# Designing a nanobody against ribosomal protein uL24

An arginine, with its long stem and charged tip, sits on a strand of bacterial large ribosomal subunit protein uL24. With neighbouring strands and loops, it forms the site explored here.

Target sequence: MKKIRKGDRVVILSGNDKGRSGEVIKVNPGESKALVRGINMVKRHQRQTQKQEAGIISKEAPIHLSNLAIADPKDGKPTRVGFRMNADGGKVRFAKRSGELIDG

Starting nanobody: QVQLQESGGGLVQAGGSLRLSCAASGSTFNFLIMGWYRQAPGKEREFVAGILWSRRASYADSVKGRFTISRDNAKNTVYLQMNSLKPEDTAVYYCAVTHYYRDGFLGRDQSAMDYWGQGTQVTVSS

This is the structural model for those sequences.
Amino acid sequence: MKKIRKGDRVVILSGNDKGRSGEVIKVNPGESKALVRGINMVKRHQRQTQKQEAGIISKEAPIHLSNLAIADPKDGKPTRVGFRMNADGGKVRFAKRSGELIDG
Amino acid sequence: QVQLQESGGGLVQAGGSLRLSCAASGSTFNFLIMGWYRQAPGKEREFVAGILWSRRASYADSVKGRFTISRDNAKNTVYLQMNSLKPEDTAVYYCAVTHYYRDGFLGRDQSAMDYWGQGTQVTVSS
């Protein structure tokens, strides 16, 4: 089971964005990287398309999963992720730090 | 580019109620923390209430039990329901938001707030 998924709120653990949080917008499990909205912003030259003008835009660049942690629902602090069985037999994620459920 | 627009301030009699709102624009994702601060004339700005994206809230002791903070993540808006108002609650109330995490922080550290509103006056008459 994946510990960090699209839609999760994560805290940045290192680098220029250390201490900031954001929403995971994409996960690339093969490269162990994710895009986090508003985090690790870089400039790109955008080619003209049917829907967009050519120019320079800011976009999220991938950040390695080792530099991310789930934000604990209790207080927003970084937490490790555990798994437990719910009453229906499905697995759910919980914050190991606080015991709070992560799923949402 | 993020702008905070506060509303709901005004004049109210002691014992009355007001509801403050603060809508954030210019951001496409929910802030980690949204909160309220206030500043009375001649005093330093002080924490009133803060709320996480998970809706866990924290309050200053002086307002606990009387004020309720809430947020609507779909509207990127934070509210402060102020009940049982006292003349001591008279102040300019500021909305503040951040994506920044800090230890022990549920909006209590104003230096960690990224964006501030212009403030709305709340006046409580005796």
């Amino acid at each position: 089971m994946k510990k960090i998924r699209k839609g999760d709120r994560v805290v940045i653990l290192s680098g220029n964005d250390k201490g900031r949080s954001g929403e995971v917008i994409k996960v690339n499990p093969g490269e162990s990287k994710a895009l986090v909205r508003g985090i690790n912003m870089v400039k790109r030259h955008q080619r003209q398309t049917q829907k967009q003008e050519a120019g320079i835009i800011s976009k999220e660049a991938p950040i390695h999963l080792s530099n991310l942690a789930i934000a604990d629902p209790k207080d927003g602090k970084p937490t490790r992720v555990g798994f437990r069985m719910n009453a229906d037999g499905g697995k759910v994620r919980f914050a190991k730090r606080s015991g709070e459920l992560i799923d949402g | 580019q993020v702008q905070l627009q506060e509303s709901g301030g005004g004049l109210v009699q002691a014992g009355g109620s007001l509801r403050l709102s603060c809508a954030a624009s210019g951001s496409t994702f929910n802030f980690l923390i949204m909160g309220w601060y206030r500043q009375a004339p001649g005093k330093e700005r002080e924490f009133v209430a803060g709320i996480l994206w998970s809706r866990r809230a924290s309050y200053a002791d002086s307002v606990k039990g009387r004020f309720t903070i809430s947020r609507d993540n779909a509207k990127n808006t934070v509210y402060l329901q102020m009940n049982s108002l006292k003349p001591e609650d008279t102040a300019v109330y500021y909305c503040a938001v951040t994506h920044y995490y800090r230890d022990g922080f549920l909006g209590r550290d104003q230096s960690a707030m990224d964006y501030w509103g212009q403030g709305t006056q709340v006046t409580v008459s005796s």

All structures and outcomes here are computed, with nothing measured in a lab. Numbering runs sequentially along each chain, not by an antibody scheme.

That arginine is the target's R9. At the start, the binder's CDR1 loop meets R9, G22, R37 and G38. CDR2 covers R9 and the stretch from A71 to D75, while CDR3 lies along the G19–S21 strand and reaches V11, K77 and P78.

Mutations always refer to the binder. Each design is built on the running best, initially the starting nanobody, and its mutations are carried forward only if it does better.

## N30L/Y101L

Problem: How does N30L/Y101L affect the bound state?

Solution: It is predicted to be destabilised. Binder N30 hydrogen-bonds through its backbone to target R9. Binder Y101 rests against target V11, G19, K77 and P78 and pairs backbones with G19. Leucine may fill that space less well than a ring, but the variant cannot be placed reliably, and either mutation could be responsible.

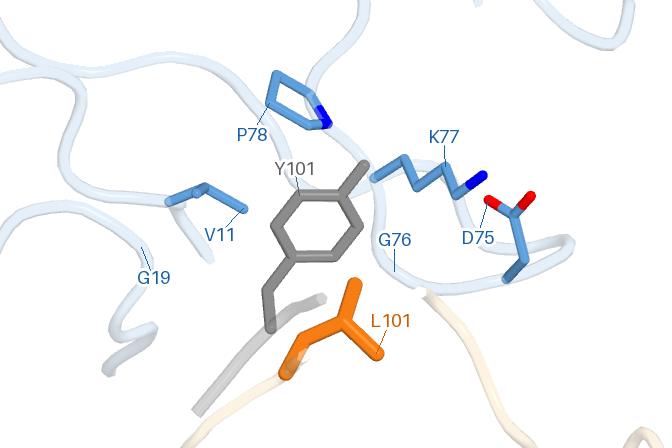
Y101L with target V11, G19, K77 and P78, showing the old side chain in gray, the new in orange and target residues in blue. Here and below, any dashes link polar atoms that lie close in one sampled model; only those that persist from model to model count as bonds in the text.

## L52F/R56L

Problem: Is this binder improved by L52F/R56L?

Solution: It appears not; predicted binding worsens. In CDR2, L52 lies against target D75, and R56 against target K74. The new contacts are uncertain. Phenylalanine may crowd this charged loop, while leucine lacks arginine's reach and polarity.

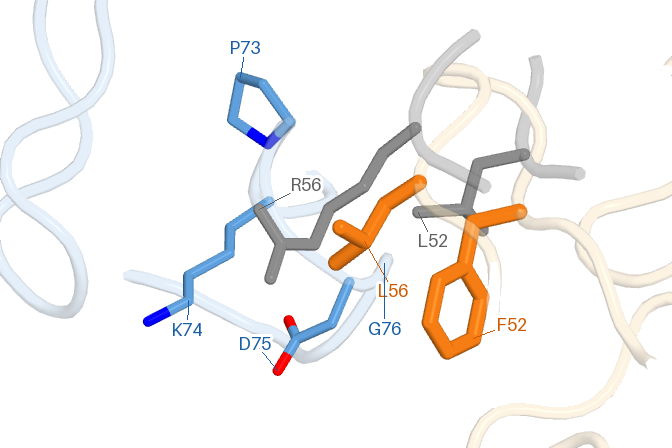
L52F/R56L beside target P73, K74, D75 and G76.

## H99W

Problem: Is binding preserved in the H99W variant?

Solution: No, it is predicted to be reduced. H99 in CDR3 hydrogen-bonds to target S21 through its backbone. Tryptophan could in principle do the same, and with no dependable model of the variant, the contacts do not explain the decline.

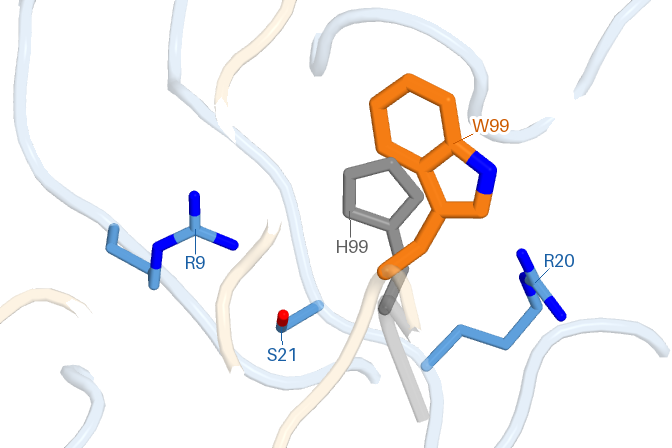
H99W laid onto the earlier pose, with target R9, R20 and S21.

## L52R/L106H

Problem: Should I expect L52R/L106H to boost binding?

Solution: No, expect a decline. Binder L52 sits against target D75, while L106 in CDR3 grazes target K74 and D75. Arginine looks like a natural partner for aspartate, but no trustworthy arrangement emerges to support a salt bridge.

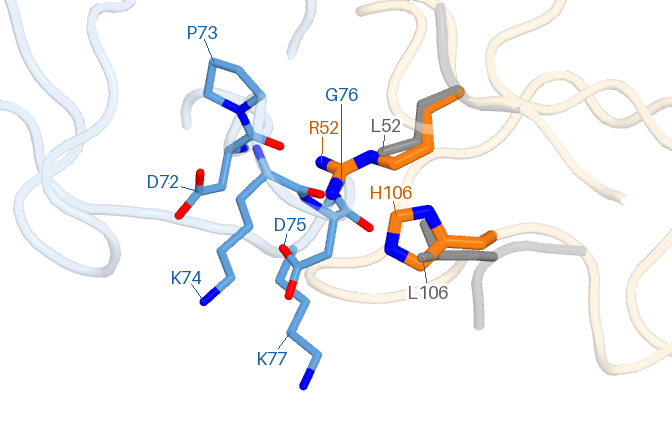
L52R/L106H laid onto the earlier pose, with target D72 through K77.

## L32R/G104L

Problem: With L32R/G104L, does the binder hold onto the target any differently?

Solution: Yes, its modelled hold weakens. L32 in CDR1 lightly touches target R9 and S21, and G104 in CDR3 brushes target K77. The new geometry is unresolved, but arginine may repel R9, and replacing glycine may restrict how CDR3 bends.

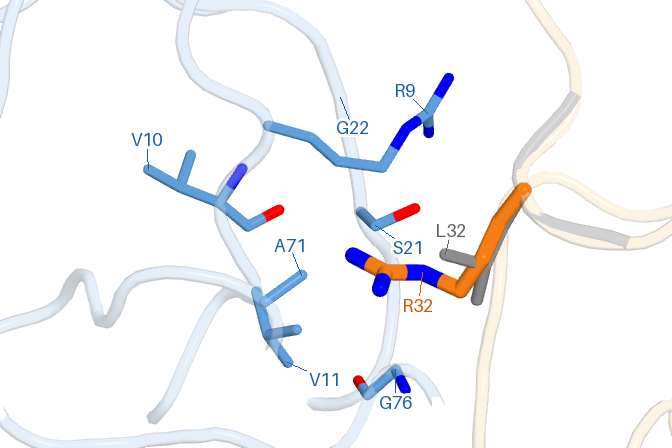
L32R laid onto the earlier pose, near target R9, S21 and G76.

## F29V/Y101R

Problem: Is F29V/Y101R a poorer binder than the running best?

Solution: Yes, it is predicted to be poorer. F29 in CDR1 covers target G22, R37 and G38, and binder Y101 spans target V11, G19, K77 and P78. Neither replacement can be positioned with confidence. Arginine plausibly suits nonpolar V11 and positive K77 badly.

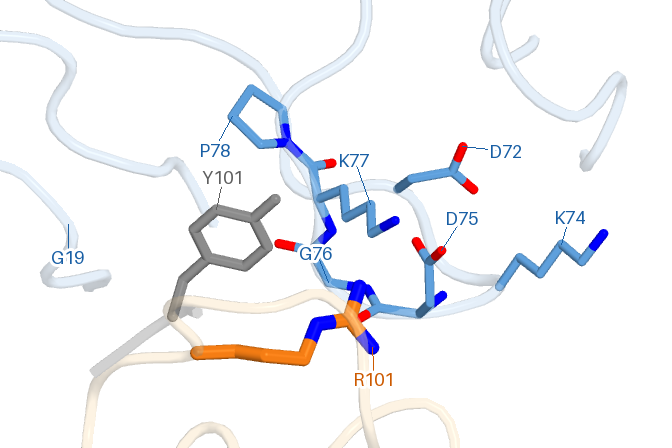
Y101R laid onto the earlier pose, near target G19, K77 and P78.

## H99W/F105P

Problem: How would you characterise the impact of H99W/F105P on the bound state?

Solution: It is predicted to be stabilised, and this design becomes the running best. Binder W99 keeps the backbone pairing with target S21 and adds packing against target R20, a good partner for a broad aromatic ring. Further along CDR3, F105 only skims target D75, and its proline replacement has no steady contact.

Since H99W alone does worse, F105P makes the difference in this pair, perhaps by shaping the loop so that tryptophan fits. Proline's effect without tryptophan is untested.

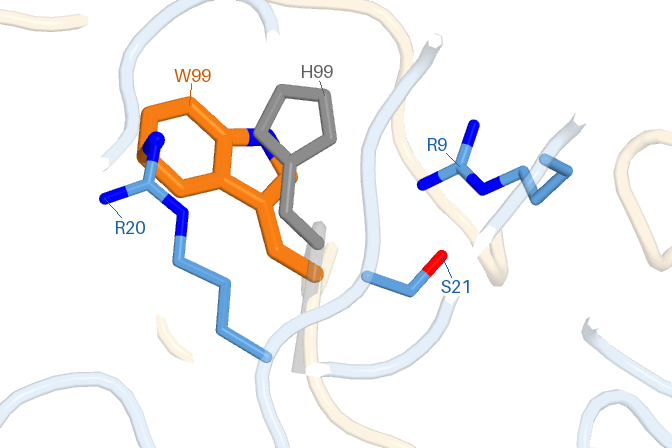
H99W beside target R9, R20 and S21.

## S54Y

Problem: Does S54Y improve this binder?

Solution: Apparently not; computed binding worsens. S54 in CDR2 nestles against target P73 and hydrogen-bonds to its backbone. Tyrosine's placement is uncertain, but its hydroxyl sits much farther out, probably too far to keep that bond.

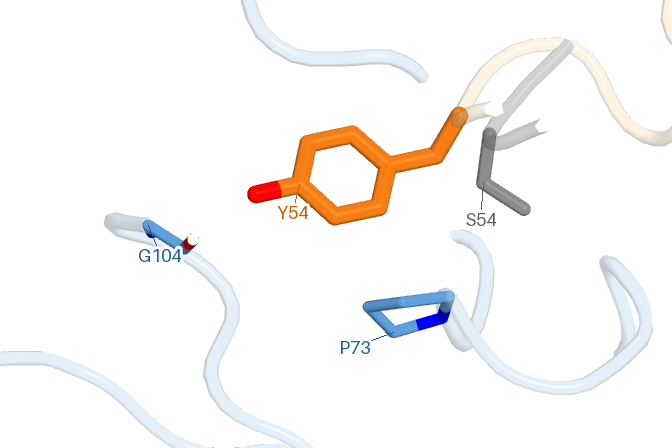
S54Y with the target's P73 and G104.

## Y100V/L106G

Problem: Does Y100V/L106G preserve binding to the target?

Solution: No, predicted binding is greatly reduced. In CDR3, Y100 lies over target G19 and R20, while L106 now has no steady contact. The variant has no reliable fit. Valine probably covers too little of the strand, though glycine could also loosen the loop.

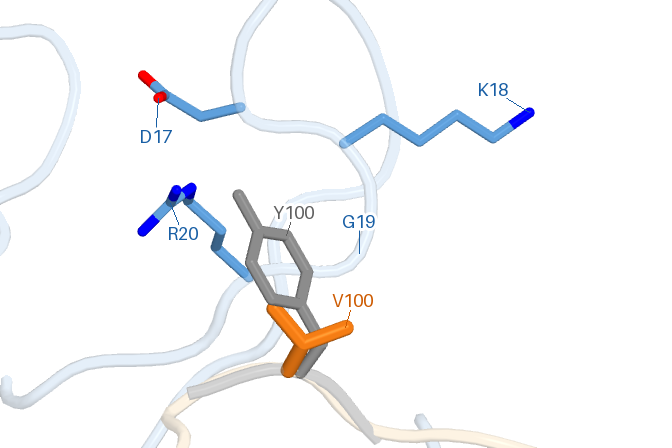
Y100V beside target D17, K18, G19 and R20.

## F31R/L32V

Problem: Is F31R/L32V likely to boost binding?

Solution: No, expect a steep decline. In CDR1, F31 and L32 both brush target R9, and L32 also grazes target S21 and G76. The new contacts are unknown. As with L32R, repulsion from a positive charge near R9 is a possible cause.

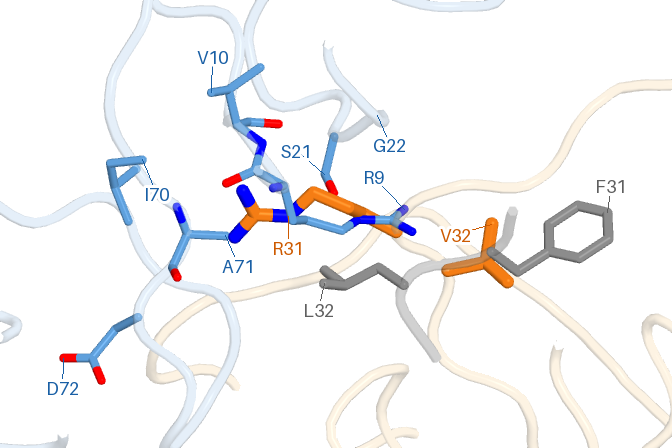
F31R/L32V laid onto the earlier pose, near target R9, S21 and A71.

## F31W/L52P

Problem: If we swap in F31W/L52P, does the binder's hold change?

Solution: Yes, it is predicted to lose much of its hold. Binder F31 has only a glancing contact with target R9, whereas binder L52 rests against target D75. No convincing complex emerges. Proline may distort CDR2, or tryptophan may crowd R9.

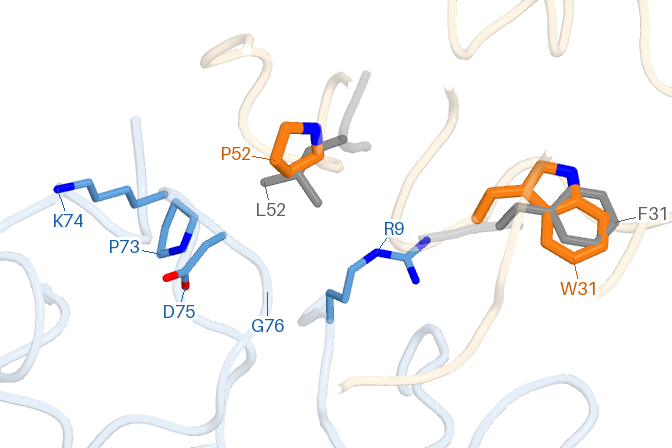
F31W/L52P with target R9 and P73 through G76.

## Y100A/Y101M

Problem: Is Y100A/Y101M a poorer or a better binder than the running best?

Solution: It is modelled as far poorer. The two CDR3 tyrosines together cover target V11, G19, R20, K77 and P78. Their replacements cannot be located reliably, but tiny alanine and flexible methionine probably cannot reproduce those flat packing surfaces.

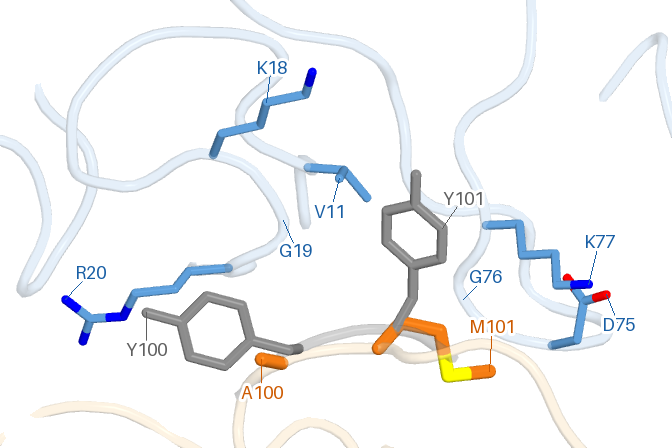
Y100A/Y101M near target V11, G19, R20 and K77.

## F29G/N30S

Problem: What does F29G/N30S do to the bound state?

Solution: It is predicted to be greatly stabilised, making this the running best. By now binder F29 only grazes target R37, and glycine does likewise. Binder S30 retains the backbone hydrogen bond to target R9 and adds one through its side chain. That bond may help, as may a less bulky, more flexible CDR1; the effects are not separated.

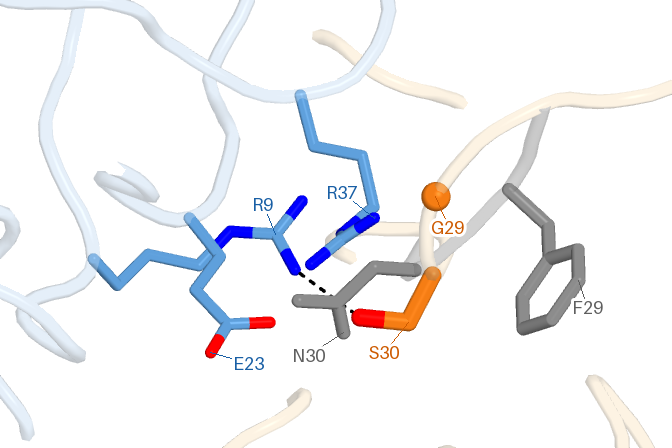
F29G/N30S with target R9, E23 and R37.

## W53E

Problem: Is the binder improved by W53E?

Solution: It appears not; predicted binding worsens sharply. W53 in CDR2 packs across target R9, A71, D72 and P73. Glutamate's position is unresolved. It could in principle pair with R9, but losing the large ring and bringing negative charge near D72 probably cost more.

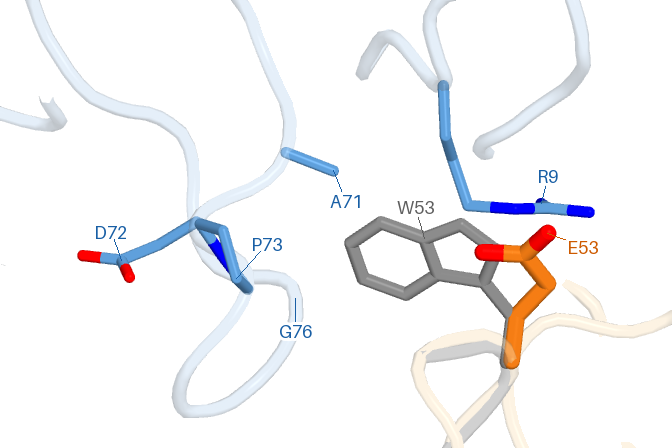
W53E among target R9, A71, D72 and P73.

## F31P

Problem: Is binding preserved with F31P?

Solution: It is predicted to be preserved and improved, so F31P joins the running best. Proline touches target R9 as lightly as phenylalanine does, and binder T28 loses its packing against target R37 and G38. These contacts do not explain the gain. Proline may steady a useful CDR1 shape.

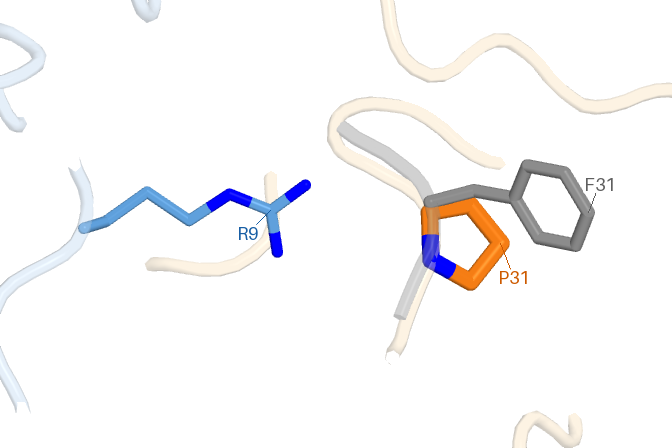
F31P beside target R9.

## W99Q/Y100W

Problem: Should I expect W99Q/Y100W to boost binding?

Solution: No, expect a large decline. Binder Q99 keeps the backbone pairing with target S21 and gains a hydrogen bond to target R9, but loses another bond to S21 and the packing against target R20. Binder W100 retains target G19 and R20 and adds K18, while binder L32 settles against S21. The new contacts may not repay the loss of W99, or the larger ring at 100 may strain CDR3.

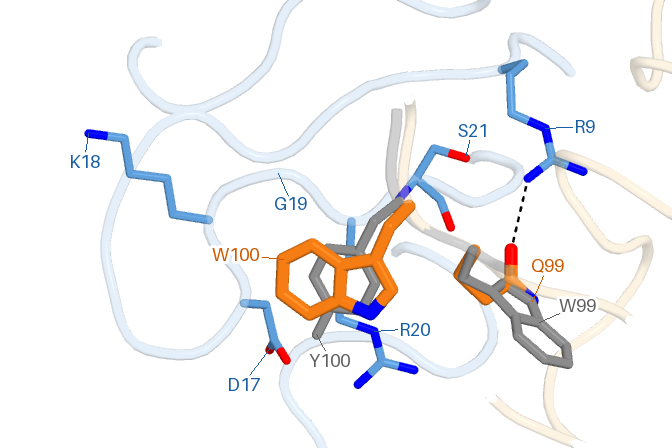
W99Q/Y100W with target R9 and D17 through S21.

## What does this target want from a binder?

The best design overall carries F29G/N30S/F31P/H99W/F105P. It has a confidently modelled interface and is predicted to bind far better than the start.

Final sequence: QVQLQESGGGLVQAGGSLRLSCAASGSTGSPLIMGWYRQAPGKEREFVAGILWSRRASYADSVKGRFTISRDNAKNTVYLQMNSLKPEDTAVYYCAVTWYYRDGPLGRDQSAMDYWGQGTQVTVSS

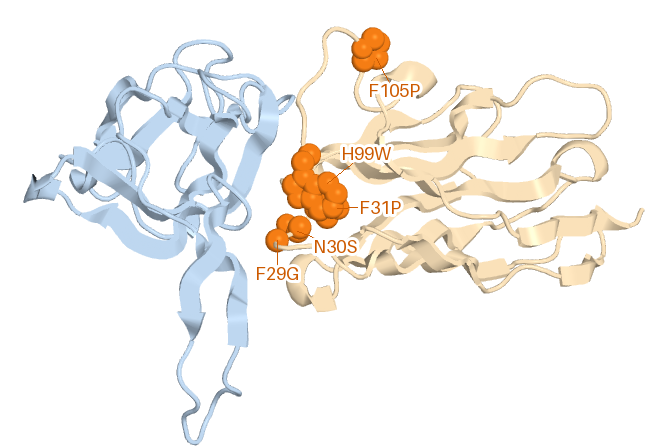
The final complex, with the target pale blue, the binder pale orange and side chains that differ from the start as orange spheres.

The predictions favor aromatic packing supported by backbone hydrogen bonds. Binder W53 covers target R9 and A71–P73. Binder W99, Y100 and Y101 line the target's G19–S21 strand, with W99 favored when accompanied by P105. The evidence for W53 is direct, whereas the tyrosines are only changed in paired mutations.

They also favor small polar side chains at close range: binder S30 for target R9, and binder S54 for target P73. Leucine remains the choice at binder positions 32 and 52. In the final model, binder R56 and D103 form salt bridges with target E100 and K77 respectively, though neither is tested alone. Binder G29, P31 and P105 make little or no contact and may act through loop shape.

The predictions disfavor designs that remove the central aromatics, put a bulky ring at binder position 54, or add arginine to CDR1 near target R9. A nearby opposite charge or an extra contact is not enough to expect better binding.